# Tuning a nanobody against a cytidine deaminase

The nanobody covers a patch near the C-terminal end of a cytidine deaminase from Desulforhabdus, where a tyrosine-bearing loop runs into a helix and a neighboring strand. The surface mixes hydrophobic side chains, charges of both signs and exposed backbone. All structures and binding effects described here come from computation, not measurement.

Target sequence: MSKDQYYLRIAQAVASESKCLSRQIGAILVKDKSIISTGYNGPPRGVPHCNERYTCDAYLLESLEKVNGPREYDTTICPRRAMGFGSGEGLHFCIASHAEVNCINNAARQGIATFGSTMYLSCDILPCKSCLCEIINAGIQEVVVVEYNPYDRTSLFLIEHSGLRIRTYE

Starting nanobody: EVKLVESGGGLVQPGGSLRLSCAASGSSSKLYLMGWYRQTPGKQRDLVADILSTGNPYYGDSVKGRFTISRDNTKNTVYLQMNSLKPEDTAVYYCYGRKYQHEEYWGQGTQVTVSS

Numbering runs sequentially along each chain, without an antibody numbering scheme. Positions up to 116 here belong to the nanobody, and higher ones to the target. Each candidate is built on the running best and compared with it.

## 1. Position 53

The first candidate changes S to A at position 53 in CDR2, where serine hydrogen-bonds to target N149.

The ranking hardly moves, so the starting design stays the running best. Alanine only grazes N149. Other hydrogen bonds come and go, including a new one from nanobody T54 to the Y151 backbone, which may offset the loss.

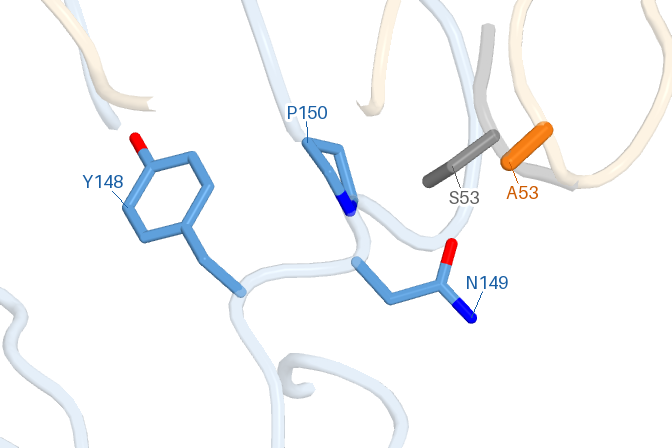
S to A at position 53 beside Y148, N149 and P150, with the old side chain gray, the new one orange and target residues blue. Only one of the repeated predictions is pictured each time, with dashes for its possible hydrogen bonds; the text goes by what most predictions agree on, which may be fewer bonds.

## 2. Position 50

D50 in CDR2 forms a salt bridge with target R153. The change is D to T at position 50.

It is predicted to impair binding severely and is dropped. The complex cannot be modelled reliably, so the cause is uncertain: threonine removes the negative charge and also adds a branch close to the backbone.

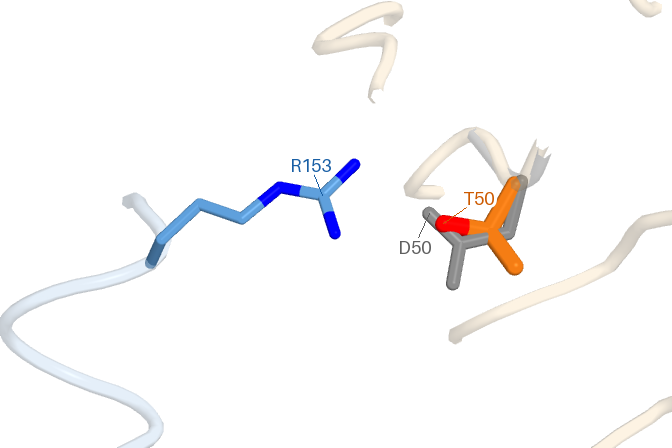
D to T at position 50 near target R153, overlaid on the earlier design's pose.

## 3. Position 100

Next comes Y to G at position 100 in CDR3. The tyrosine lies against target Y148 and R167 and hydrogen-bonds to T168.

This candidate ranks higher and becomes the running best. Glycine makes little contact itself, but neighboring Q101 leaves target I159 to rest against Y148 and hydrogen-bond to the L164 backbone. D50 also gains a backbone hydrogen bond with R153. Removing the ring probably gives CDR3 room to settle more favorably.

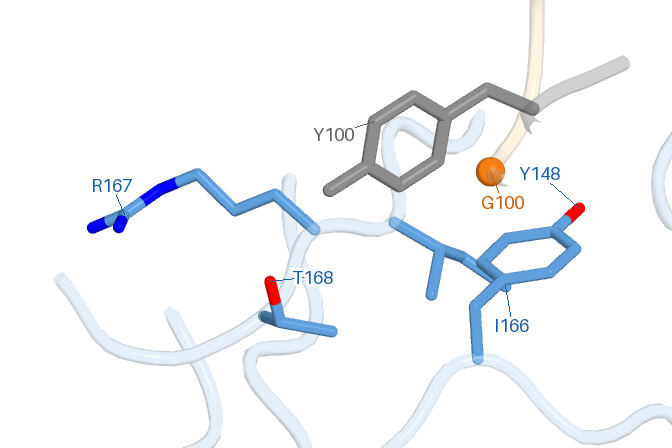
Y to G at position 100, with target Y148, I166, R167 and T168.

## 4. Position 56

N56 in CDR2 hydrogen-bonds to target R153 through both backbone and side chain. This candidate has N to G at position 56.

It ranks about level and is not kept. The backbone bond survives, and T54 gains bonds to the target backbone at P150 and Y151, perhaps compensating for the missing amide.

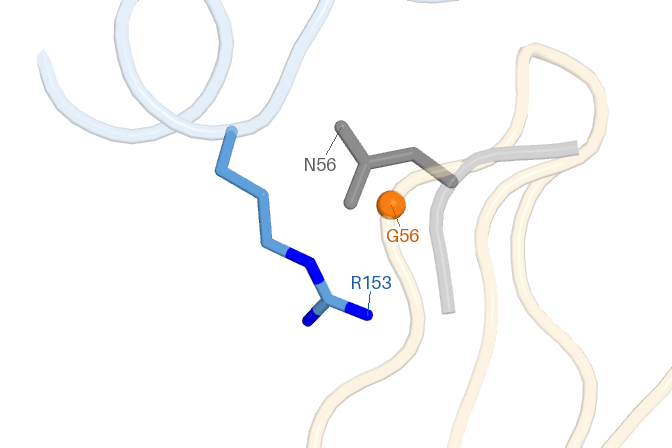
N to G at position 56, with target R153.

## 5. Positions 32, 54, 55 and 58

Four changes arrive together: Y to F at position 32 in CDR1 and, in CDR2, T to R at position 54, G to D at position 55 and Y to L at position 58. Y32 nestles against target Y148, P150 and L156. T54 skims N149 and P150, G55 has no lasting contact, and Y58 brushes R153.

The combination is computed to be favorable, and all four are carried forward. F32 keeps the same partners without a hydroxyl. R54 stretches along I125, N149 and Y151 and hydrogen-bonds to the Y151 backbone. L58 leans on R153, while D55 finds no stable partner. The added packing may outweigh the loss of nanobody K30's salt bridge to E147 and N56's side-chain bond to R153, though no single change can be credited.

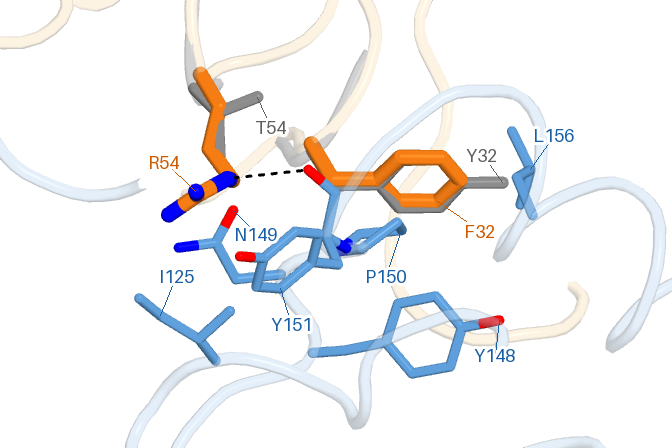
Y to F at position 32 and T to R at position 54, with target I125, Y148, N149, P150, Y151 and L156.

## 6. Position 53

S53, still hydrogen-bonded to target N149, is varied again: S to T at position 53.

Predicted binding is essentially unchanged, and serine stays. Threonine has a hydroxyl but makes only glancing contact with N149. As with alanine, the bond appears dispensable.

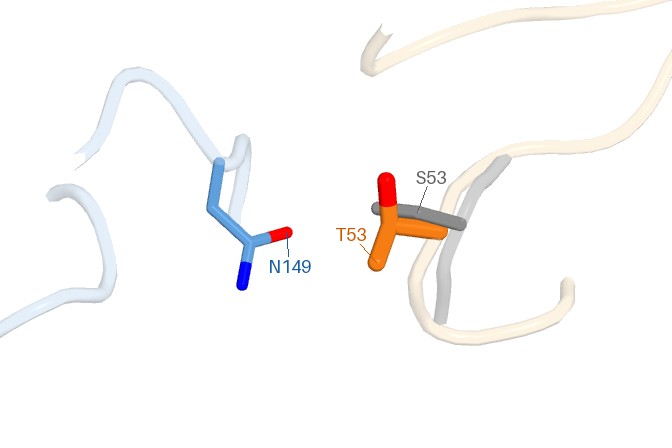
S to T at position 53, with target N149.

## 7. Position 50

D50 now holds target R153 by a salt bridge and a backbone hydrogen bond. The change is D to S at position 50.

The candidate ranks neither better nor worse, so aspartate remains. Serine keeps the backbone bond and replaces the salt bridge with a hydrogen bond, while K30 gains contact with E147 and N56 with D152. A charge is apparently unnecessary here. Threonine's branch may explain its different result, but it was tried in an earlier design, which clouds the comparison.

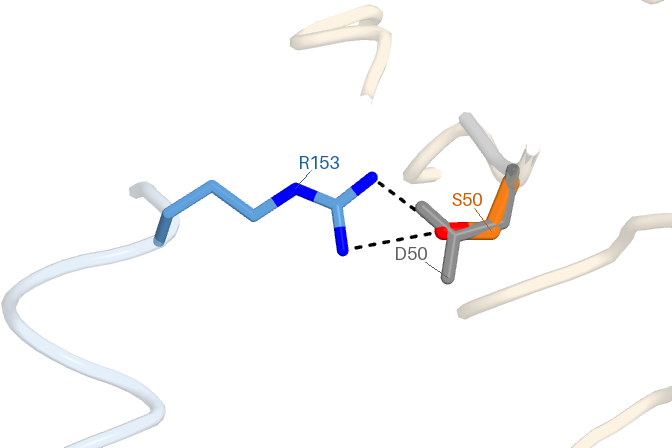
D to S at position 50, with target R153.

## 8. Position 58

L58 rests against target R153, and this candidate changes L to N at position 58.

The change is expected neither to help nor to hurt and is set aside. Asparagine scarcely reaches R153, suggesting that leucine's contact contributes little.

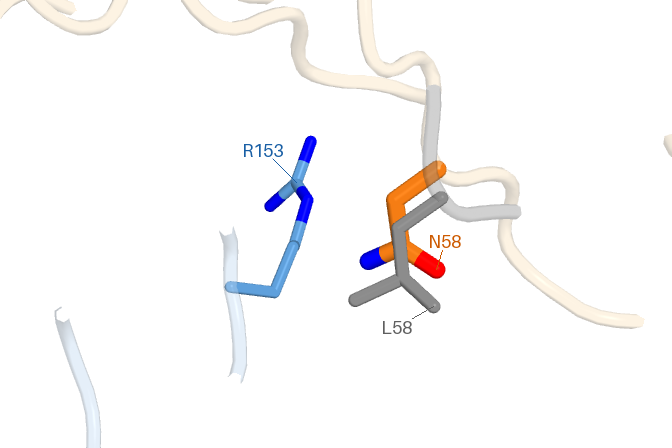
L to N at position 58, with target R153.

## 9. Positions 32, 54, 98 and 100

This candidate combines F to Y at position 32, R to T at position 54, R to E at position 98 and G to L at position 100. F32 sits against target Y148, P150 and L156, and R54 against I125, N149 and Y151. In CDR3, R98 forms a salt bridge with E160 and G100 grazes Y148.

It ranks far lower and is discarded. Y32 keeps the ring's contacts, but T54 touches only N149 and the P150 backbone. E98 loses the salt bridge, and L100 settles against Y148 while Q101 loses its hold on Y148, L164 and R165. K30 regains its bridge to E147. Charge repulsion from E160 and crowding of Q101 are plausible causes, but neither is isolated.

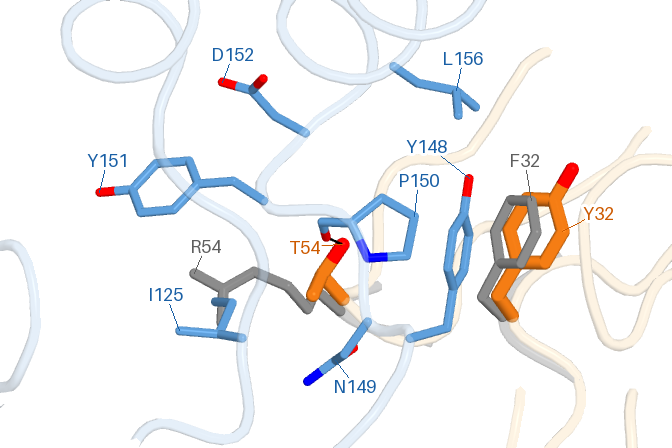
R to T at position 54 and F to Y at position 32, with target I125, Y148 through D152, and L156.

## 10. Position 57

The change is P to Q at position 57, a CDR2 residue in slight contact with target R153.

The result is roughly a tie, and proline is retained. Glutamine is equally peripheral, although N56 recovers its side-chain bond to R153. The loop seems not to depend on proline's rigidity.

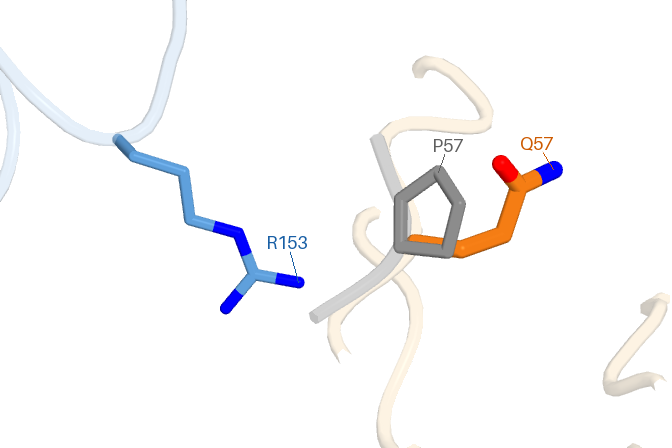
P to Q at position 57, with target R153.

## 11. Position 58

Here the leucine lying against target R153 is replaced: L to F at position 58.

The computed effect is negligible, leaving the running best in place. The ring only brushes R153, so its extra bulk seems to go unused. K30's salt bridge to E147 returns without evident benefit.

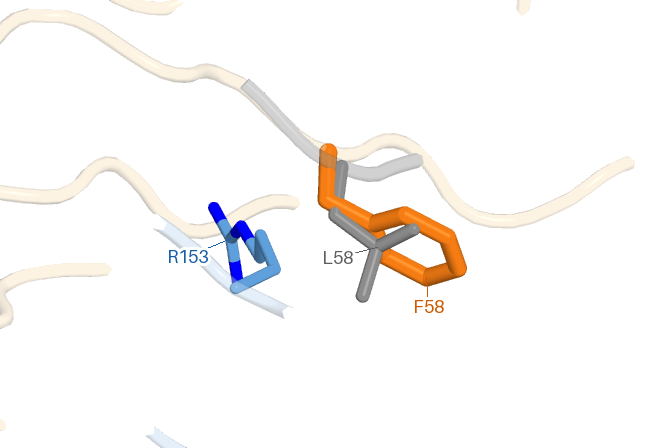
L to F at position 58, with target R153.

## 12. Positions 32, 53, 57 and 101

The changes are F to S at position 32, S to P at position 53, P to G at position 57 and Q to L at position 101. F32 contacts target Y148, P150 and L156, S53 bonds to N149, and P57 skims R153. Q101 lies against Y148 and R165 and hydrogen-bonds to the backbone of L164 and I166.

Together they are computed to be strongly unfavorable, and none is kept. No trustworthy binding arrangement emerges. Losing the ring, losing glutamine's hydrogen-bonding amide or reshaping CDR2 could each be responsible.

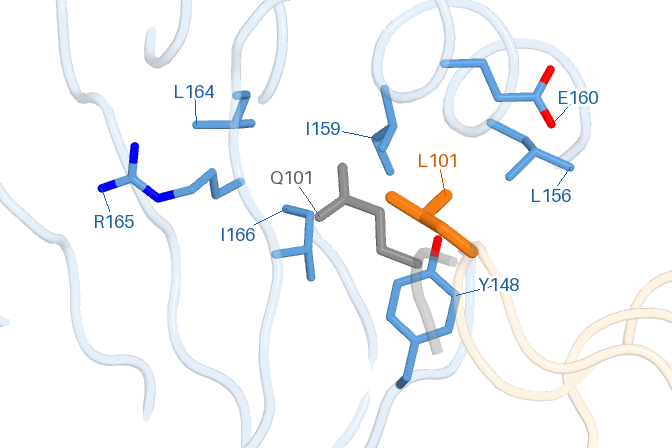
Q to L at position 101, with target Y148, L156, I159, E160, L164, R165 and I166.

## 13. Position 58

This candidate tries L to A at position 58, shortening the side chain that leans on target R153.

It ranks much the same, and leucine stays. Alanine makes minimal contact. With small, polar and aromatic replacements all tolerated, this position probably bears little load.

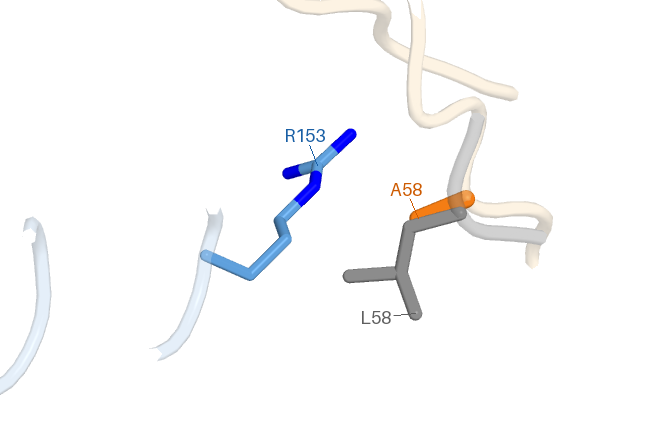
L to A at position 58, with target R153.

## 14. Position 56

N56 now lies against target R153 and bonds to it through the backbone. The change is N to G at position 56, this time with R54 and D55 nearby.

It is predicted to improve binding and gives a new running best. G56 keeps the backbone bond, and D55 now meets D152 and R153, hydrogen-bonding to the R153 backbone. L52 loses contact with D152, and L58 with R153. Glycine's flexibility likely lets D55 engage. That would explain why the same change was neutral when position 55 had no side chain to offer.

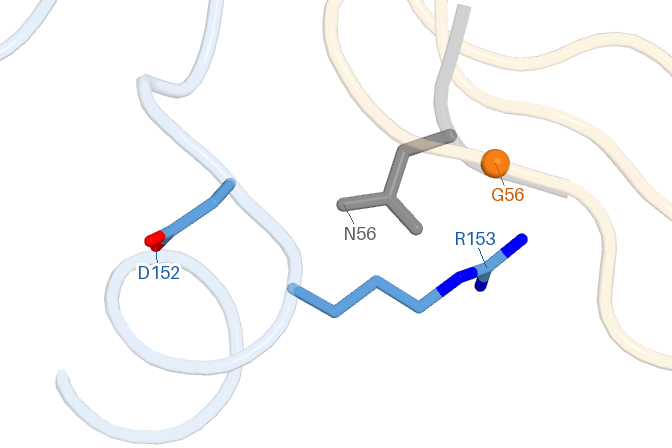
N to G at position 56, with target D152 and R153.

## 15. Position 32

F32 sits against target Y148, P150 and L156. The change is F to L at position 32.

This is expected to hurt badly, so phenylalanine stays. The model finds no dependable placement for the nanobody. Since tyrosine and phenylalanine both fit here, the site probably needs a broad, flat ring, and hydrophobicity alone is insufficient.

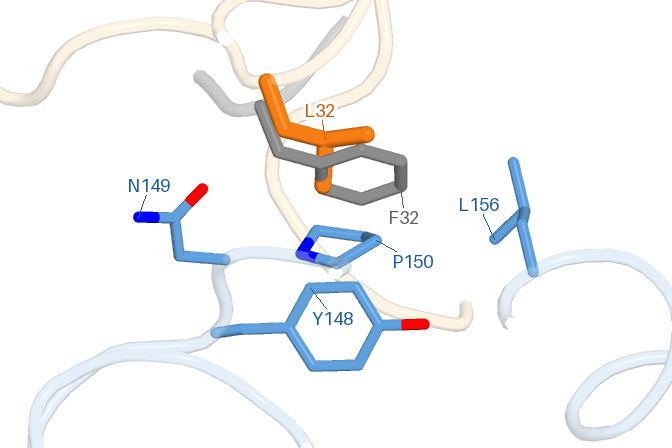
F to L at position 32, with target Y148, N149, P150 and L156.

## What this target wants

Candidate 14 is the overall best. It carries F32, R54, D55, G56, L58 and G100, ranks far higher than the starting design and has a confidently predicted interface.

Final nanobody: EVKLVESGGGLVQPGGSLRLSCAASGSSSKLFLMGWYRQTPGKQRDLVADILSRDGPLYGDSVKGRFTISRDNTKNTVYLQMNSLKPEDTAVYYCYGRKGQHEEYWGQGTQVTVSS

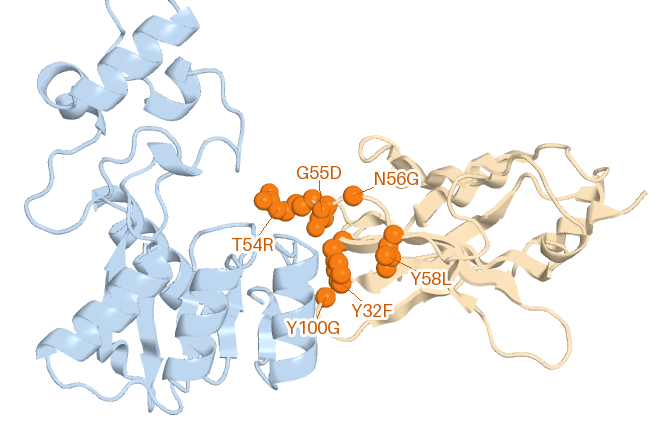
The whole final complex, with the target pale blue, the nanobody pale orange and side chains that differ from the start as orange spheres.

The predictions favor an aromatic ring at nanobody position 32 against target Y148, P150 and L156. Around target R153, they favor aspartate or serine at position 50, supported by L52, with glycine at 56 beside D55. The long R54 side chain reaches I125 and Y151, though its contribution is not isolated. Positions 53, 57 and 58 tolerate each single change tried.

In CDR3, the favored arrangement has R98 paired with target E160 and glycine at 100, leaving Q101 to hydrogen-bond to the backbone of L164 and I166. The predictions argue against leucine at 32, threonine at 50 and a bulky ring at 100. Reversing the charge at 98 or removing the amide at 101 also looks risky, although that evidence comes only from combined changes.